A valine in one strand of the target marks the site: in the starting model its backbone hydrogen-bonds to a binder loop, and an isoleucine flanks it on each side. The target is a glycosyltransferase family A protein from Campylobacter, possibly a single domain of it, and the binder is a 124-residue nanobody (VHH).

Target sequence: MNNFKIGIIVAVYNSYPYIKKCVESLINQTYQNIEICLVNDGSTDKDTLDFLNNVINIDDRIIVINKPNGGAGSARNVGIDYFNNIKANIIGGGVRLCNVCR

Starting nanobody: QVQLVESGGGLVQTGDSLRLSCAASGRTSTLLKMGWFRQAPGKERELVAAISSIDGSTYYADFAKGRFTISRDNAKNMLYLRMSSLKPEDTAVYYCAASRMDTIGRRPEDYKYWGQGTQVTVSS

Predicted structure:
């Protein structure tokens, strides 16, 4: 039986509370074998930063990487590099961008 | 599903050196930041040093600078703290901690995974 892990990349920039709704929808999907990489693209607002500082307590499948602001494309590349660096722990599946930033 | 186990604590004298170890097991590839905290009797837990697995950058509390060195062996899933020039005020329980977030966090609540602690006692 194939049970591929899907890596999901979410670019985050000053997007609370929308990022909370996005994460909730991802963790509540029927397909459970996922890893969620939130890439903080240099957010500055307190609510987004507070959410990101606590989000890893919501679900063990979530990780957070911080980078200086550089736009959604640069945030996506950071997530791709993370999944490429750990690919021995990911069997199959793809990378999917959650459109949280609008 | 991540376990952290500290070792290497003990009783030493002022001026001695000591090396603490922390063995990580489980889903260790997601541990983006690890650090050492300490808690002296009657005090709150405080950050000693932290290291990022993303870029290897380190942070040291002011009392640790020049005396303590944090390092990580990713192949062995080990975190180390070498402490030199130890003083009685370094007496504390030392905790290994880890986070799935790569930002250098200074607060205990920034870290999800914790070891049981290892006692370091520095006598005069």
């Amino acid at each position: 039986m194939n049970n591929f892990k899907i890596g999901i990349i979410v670019a985050v920039y000053n997007s609370y509370p929308y990022i909370k709704k996005c994460v909730e929808s991802l963790i509540n999907q029927t397909y459970q074998n996922i890893e969620i990489c939130l890439v903080n693209d240099g957010s500055t607002d307190k609510d987004t930063l507070d959410f990101l500082n606590n989000v890893i307590n919501i679900d063990d499948r979530i990780i957070v990487i911080n980078k200086p602001n550089g736009g959604a494309g640069s945030a996506r590349n950071v997530g791709i590099d993370y999944f490429n660096n750990i690919k021995a722990n990911i069997i199959g599946g793809g990378v999917r961008l959650c459109n949280v930033c609008r | 599903q991540v376990q952290l186990v500290e070792s290497g604590g003990g009783l030493v004298q002022t001026g001695d050196s000591l090396r603490l170890s922390c063995a990580a097991s489980g889903r260790t590839s997601t541990l983006l930041k690890m650090g050492w905290f300490r808690q002296a009797p009657g005090k709150e837990r405080e950050l000693v040093a932290a290291i990022s697995s993303i870029d290897g950058s380190t942070y040291y509390a002011d009392f640790a600078k020049g005396r303590f060195t944090i390092s990580r062996d990713n192949a062995k899933n080990m975190l180390y703290l070498r402490m030199s020039s130890l003083k009685p005020e370094d007496t504390a329980v030392y905790y290994c901690a880890a986070s799935r977030m790569d930002t250098i966090g200074r607060r205990p609540e920034d870290y999800k995974y914790w070891g049981q602690g290892t006692q370091v006692t520095v006598s005069s």

All structures here are computed, so every effect on binding is a prediction and not a measurement. Residues are numbered sequentially along each chain, without an antibody numbering scheme.

The starting design engages the target through two loops. Binder residues 100 to 103, in CDR3, lie against the target strand running from Ile62 to Asn66 and reach the helix and loop that precede it. CDR1 meets target Asp60, Ile63, Tyr82 and Ile86. Each mutant is made from, and compared with, the current lead, which is initially the starting design.

## Asp102Trp

Computed binding goes down sharply with the CDR3 swap Asp102Trp. Binder Asp102 pairs its backbone with that of target Val64, rests against Ile65, and hydrogen-bonds to both the backbone and side chain of Asn66. The mutant cannot be placed reliably on the target, perhaps because a bulky indole cannot reproduce the small carboxylate's bonds to Asn66.

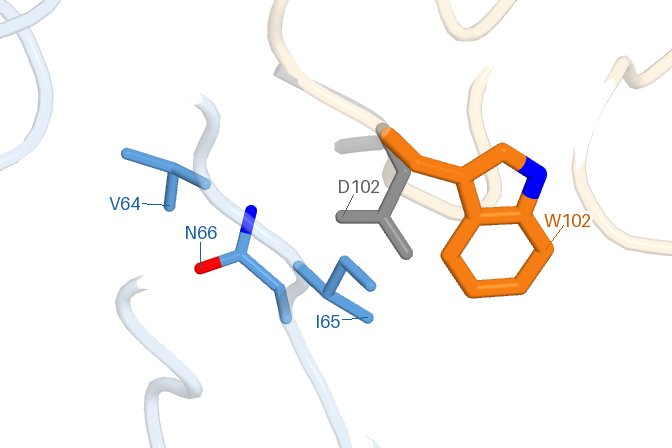
Binder swap Asp102Trp beside target Val64, Ile65 and Asn66, with the old side chain in gray, the new one in orange and target residues in blue. These views use one predicted model apiece and draw its polar contacts as dashes; the text counts only contacts that most of the models share.

## Arg100His

Arg100His, also in CDR3, is predicted to be strongly deleterious. Binder Arg100 hydrogen-bonds to the backbone of target Ile56, Asp59 and Ile62, lies against Ile56, Asp60 and Ile63, and pairs backbone to backbone with Val64. The histidine mutant has no dependable binding geometry. Its short ring probably cannot span the backbone groups that arginine reaches.

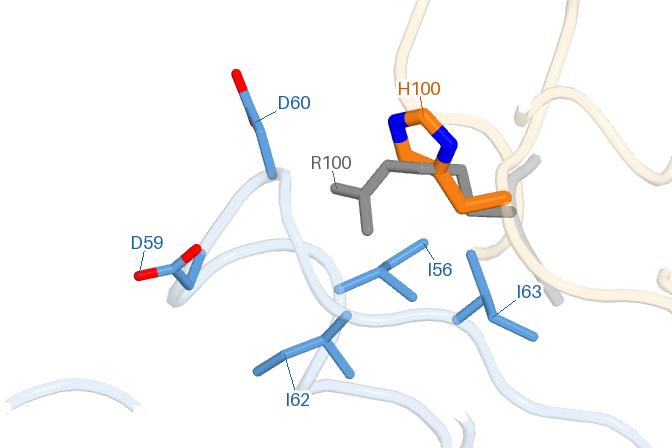
Binder swap Arg100His with target Ile56, Asp59, Asp60, Ile62 and Ile63.

## Arg100Phe

The Arg100Phe mutant comes out far behind in the prediction, and its position on the target is uncertain. Phenylalanine could in principle suit the nearby target isoleucines, but its side chain donates no hydrogen bonds. Nonpolar bulk appears to be a poor substitute for arginine's bonds to the target backbone.

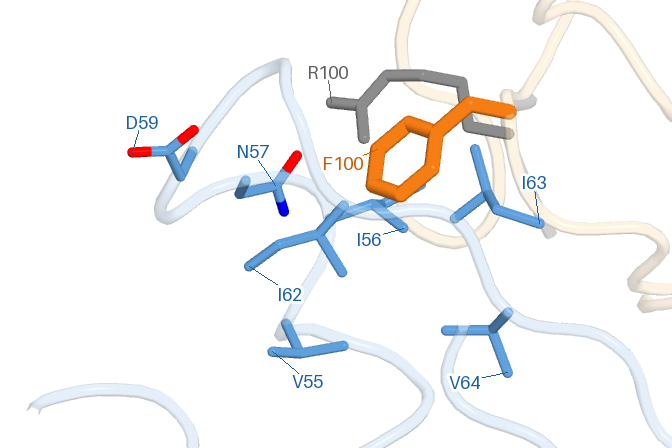
The Arg100Phe mutant laid onto the earlier design's pose, with target residues including Ile56, Asp59, Ile62 and Ile63.

## Asp102Lys

Predicted affinity falls with Asp102Lys. The swap replaces a short, negative hydrogen-bond acceptor with a long, positive donor, which plausibly disrupts the bonding to target Asn66. The modelled complex is too uncertain to show what the lysine does instead.

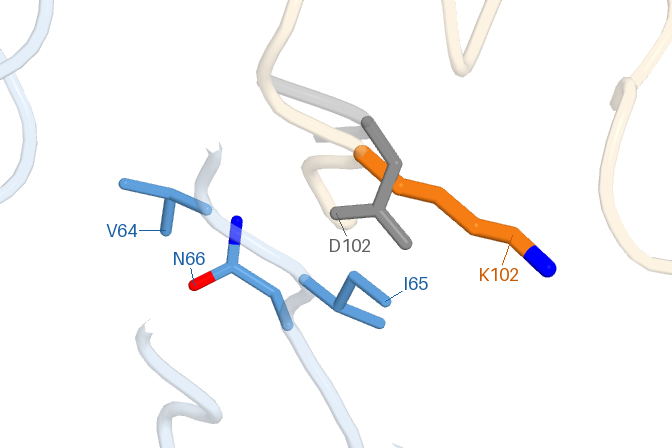
Binder swap Asp102Lys next to target Val64, Ile65 and Asn66.

## Arg27Tyr

In CDR1, Arg27Tyr is predicted to destabilize the complex. Binder Arg27 hydrogen-bonds to the backbone of target Asp60 but also sits near Lys5, another positive charge. Tyrosine would remove that repulsion, yet the mutant finds no reliable placement. The bond to Asp60 may be worth more than the neighboring charge costs.

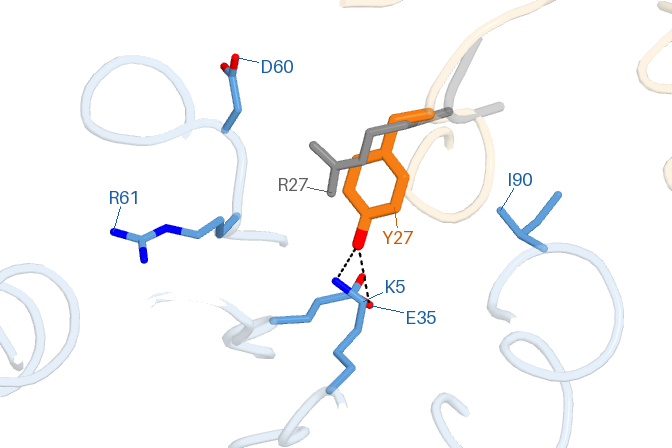
Binder swap Arg27Tyr with target Lys5, Glu35, Asp60, Arg61 and Ile90.

## Asp102Ile

With Asp102Ile, predicted affinity falls steeply. Isoleucine might complement target Ile65, but it gives up the side-chain hydrogen bonding to Asn66, and no trustworthy arrangement emerges. Aromatic, basic and aliphatic replacements all trail aspartate, suggesting that this position needs a compact polar acceptor.

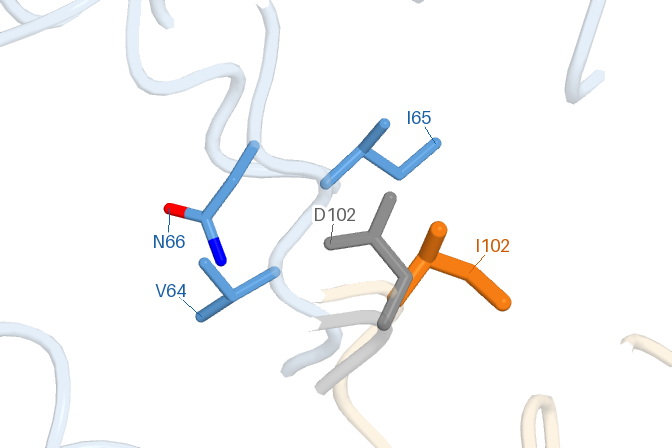
Binder swap Asp102Ile alongside target Val64, Ile65 and Asn66.

## Arg27Ser

The Arg27Ser mutant comes out behind in the prediction, leaving the starting design as the current lead. Serine removes the positive charge near target Lys5 but is probably too short to reach the Asp60 backbone, although the model is too uncertain to confirm this. Since a small and a large neutral residue both lose ground, arginine's combination of reach and charge seems useful here.

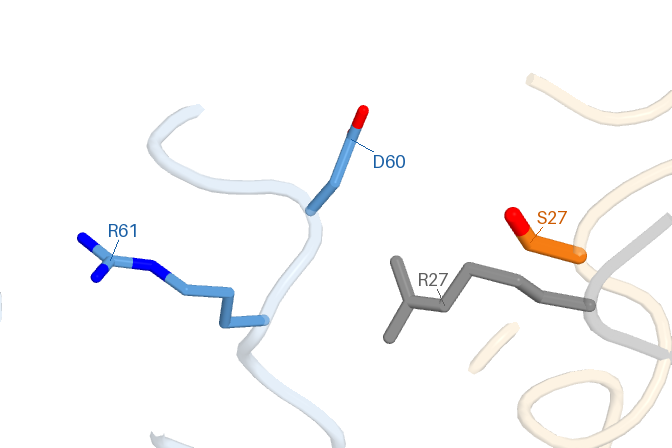
Binder swap Arg27Ser near target Asp60 and Arg61.

## Met101Asn

Computed binding goes up sharply with the CDR3 swap Met101Asn. Binder Met101 simply rests against target Asn53 and Val64. Asparagine keeps the Val64 contact and adds hydrogen bonds to the Leu52 backbone and to Asn66. An amide can both donate and accept, and the gain likely comes from linking the target's helix and strand in this way. The mutant becomes the current lead.

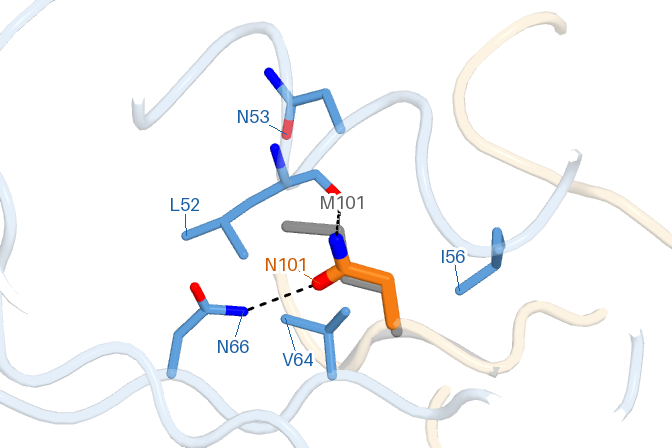
Binder swap Met101Asn among target Leu52, Asn53, Ile56, Val64 and Asn66.

## Ser99Asn

Ser99Asn, in CDR3, is predicted to destabilize the complex severely and is not kept. Serine and asparagine alike only graze target Ile56, but in the mutant, binder Asn101 loses its hydrogen bond to the target Leu52 backbone. The larger side chain may shift the loop, so a residue with little direct contact can still matter to its neighbors.

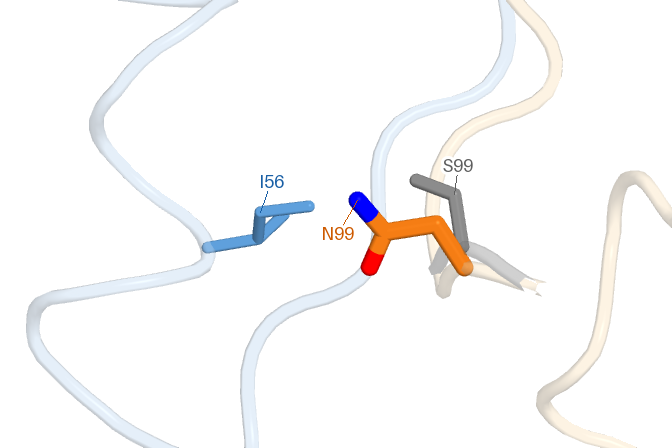
Binder swap Ser99Asn beside target Ile56.

## Thr103Gln

Predicted affinity rises with Thr103Gln, also in CDR3. Binder Thr103 hydrogen-bonds to target Asn66, whereas glutamine makes only marginal contact with Asn53 and Asn66. These contacts do not explain the improvement. Gln103 joins Asn101 in the current lead.

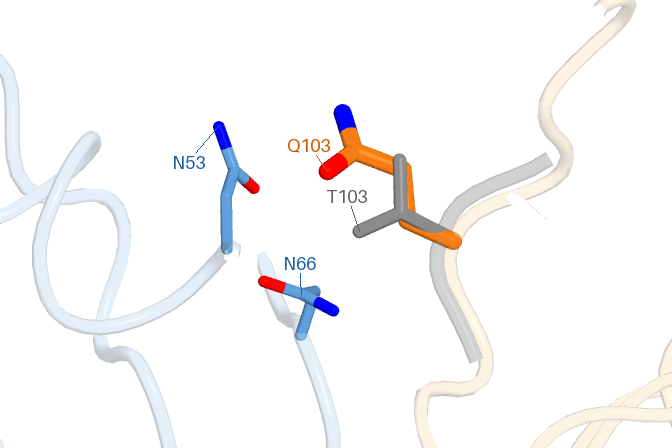
Binder swap Thr103Gln with target Asn53 and Asn66.

## Thr30Trp

The CDR1 swap Thr30Trp is predicted to be roughly neutral. Threonine sits against target Ile63, while tryptophan instead hydrogen-bonds to Glu35 and leans on Asp60. Nearby, binder Ser29 gains a backbone hydrogen bond to target Tyr82, and binder Arg27 loses its bond to the Asp60 backbone. The gains and losses appear to cancel, and the current lead is unchanged.

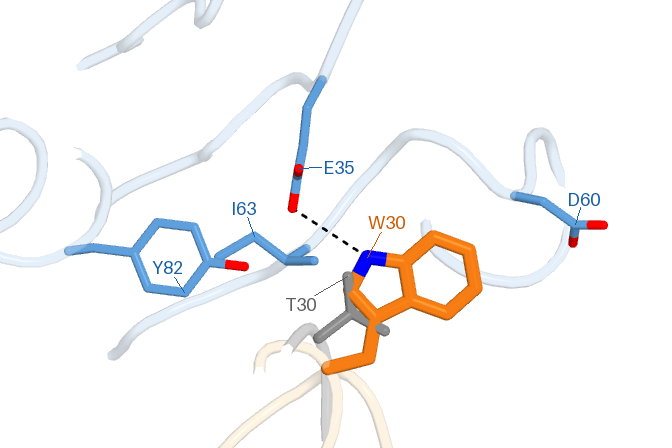
Binder swap Thr30Trp among target Glu35, Asp60, Ile63 and Tyr82.

## Arg100Phe with Asn101 and Gln103 in place

Repeated in the current lead, Arg100Phe is again predicted to be strongly deleterious. Here binder Arg100 forms a salt bridge with target Asp60, alongside its packing and its bonds to the backbone of Ile56, Ile62 and Val64. The phenylalanine mutant has no well-defined bound position. The improvements elsewhere in CDR3 evidently do not make the arginine dispensable.

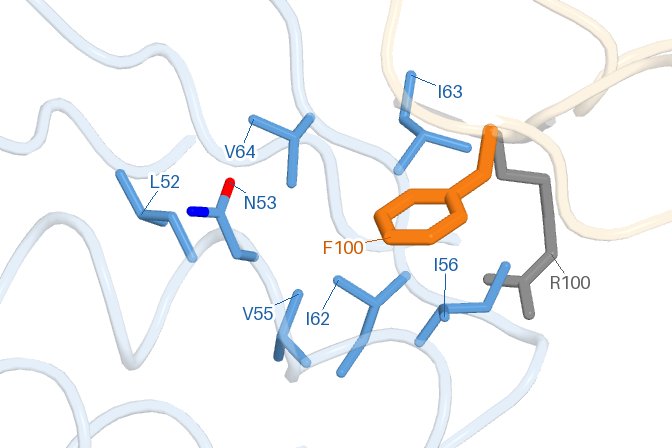
Binder swap Arg100Phe with target residues including Leu52, Ile56, Ile62, Ile63 and Val64.

## Thr30Val

The Thr30Val mutant comes out ahead in the prediction. Valine has nearly the shape of threonine, with a methyl in place of the hydroxyl, and it keeps the contact with target Ile63. Binder Arg27 also gains a salt bridge to target Glu35. The better nonpolar match, the new charge pair or both may account for the gain. Val30 is carried forward.

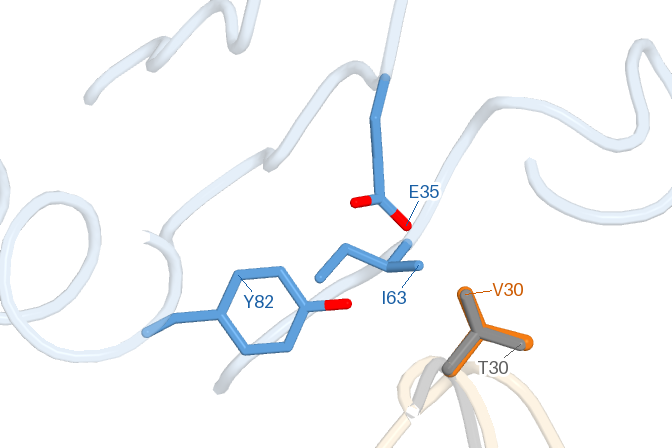
Binder swap Thr30Val near target Glu35, Ile63 and Tyr82.

## Lys112Gly

Computed binding is about unchanged by Lys112Gly, near the end of CDR3. Binder Lys112 hydrogen-bonds to Asn57 in the target helix, and glycine has no persistent contact with the target. That bond seems to add little, as is common for flexible side chains that can bond to water instead. The current lead keeps its lysine.

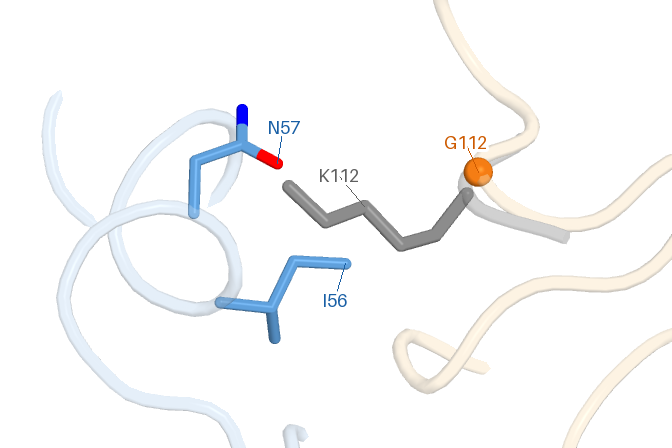
Binder swap Lys112Gly beside target Ile56 and Asn57.

## Val30Arg

Val30Arg is predicted to be deleterious, so valine stays. The new arginine retains contact with target Ile63, forms a salt bridge with Glu35 and hydrogen-bonds to the Asp60 backbone. However, binder Arg27 loses its own bond to that backbone, and binder Arg100 loses its bond to the backbone of target Asp59. Arg30 probably competes for a patch that these arginines already occupy.

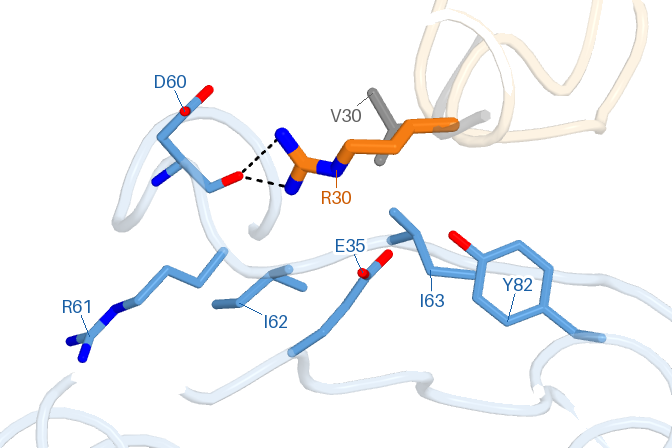
Binder swap Val30Arg with target residues including Glu35, Asp60 and Ile63.

## Ser29Ile

Predicted affinity falls a long way with the CDR1 swap Ser29Ile. In the current lead, binder Ser29 lies against target Ile86 and makes a backbone hydrogen bond to Tyr82. Isoleucine looks like a natural partner for these helical residues, but the mutant cannot be positioned with confidence. There may be too little room for a larger, branched side chain.

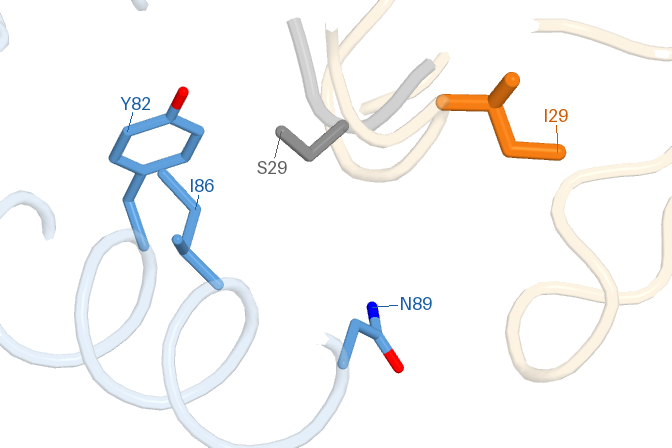
Binder swap Ser29Ile next to target Tyr82, Ile86 and Asn89.

## Ser29Leu

The Ser29Leu mutant comes out far behind in the prediction. Leucine still contacts target Ile86, but the backbone hydrogen bond to Tyr82 is gone. Together with the isoleucine result, this suggests that nonpolar bulk at position 29 keeps CDR1 from settling closely against the helix.

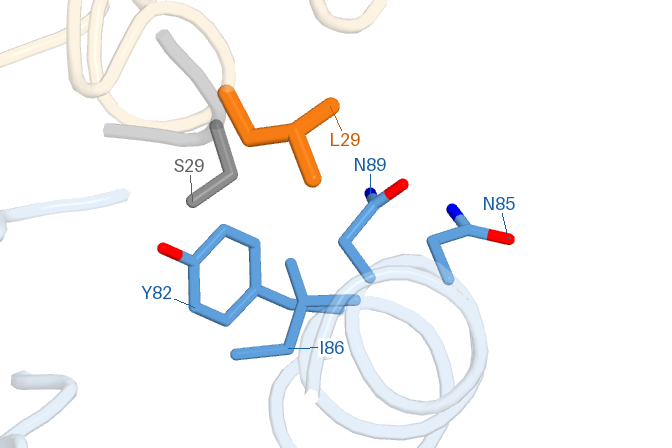
Binder swap Ser29Leu with target Tyr82, Asn85, Ile86 and Asn89.

## The resulting design

The best design overall carries Thr30Val, Met101Asn and Thr103Gln. It comes out far ahead of the starting nanobody in the prediction, and its interface is modelled with confidence.

Final nanobody: QVQLVESGGGLVQTGDSLRLSCAASGRTSVLLKMGWFRQAPGKERELVAAISSIDGSTYYADFAKGRFTISRDNAKNMLYLRMSSLKPEDTAVYYCAASRNDQIGRRPEDYKYWGQGTQVTVSS

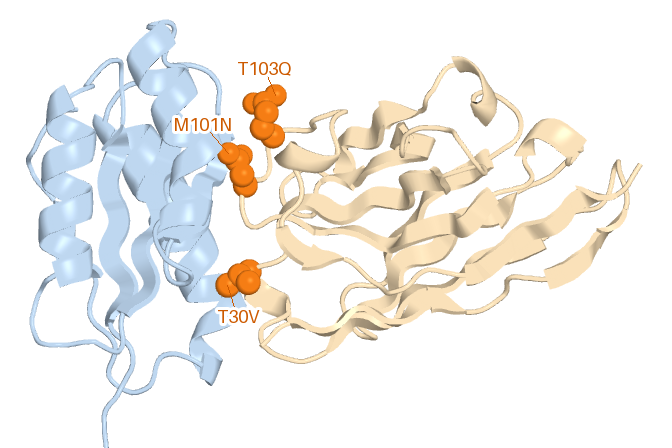
The whole final complex, with the target in pale blue, the binder in pale orange and the side chains that differ from the start as orange spheres.

The predictions favor a binder whose CDR3 pairs with the target backbone at Val64 and surrounds that pairing with polar side chains. Binder positions 100 to 102 carry this part of the interface. Position 100 favors arginine, which reaches the target backbone from Ile56 to Ile62 and pairs with Asp60. Position 101 favors a short amide linking target Leu52 and Asn66, and position 102 favors aspartate bonded to Asn66. Glutamine is preferred over threonine at 103 for no evident structural reason, while the lysine at 112 appears optional.

In CDR1, the predictions favor arginine at 27 facing target Glu35 and Asp60, a small serine at 29 against Tyr82 and Ile86, and a compact nonpolar valine at 30 on Ile63. They argue against rings at binder position 100, hydrophobic or positive residues at 102, neutral replacements at 27, larger side chains in place of the serines at 29 and 99, and an extra arginine at 30 that gains contacts at its neighbors' expense.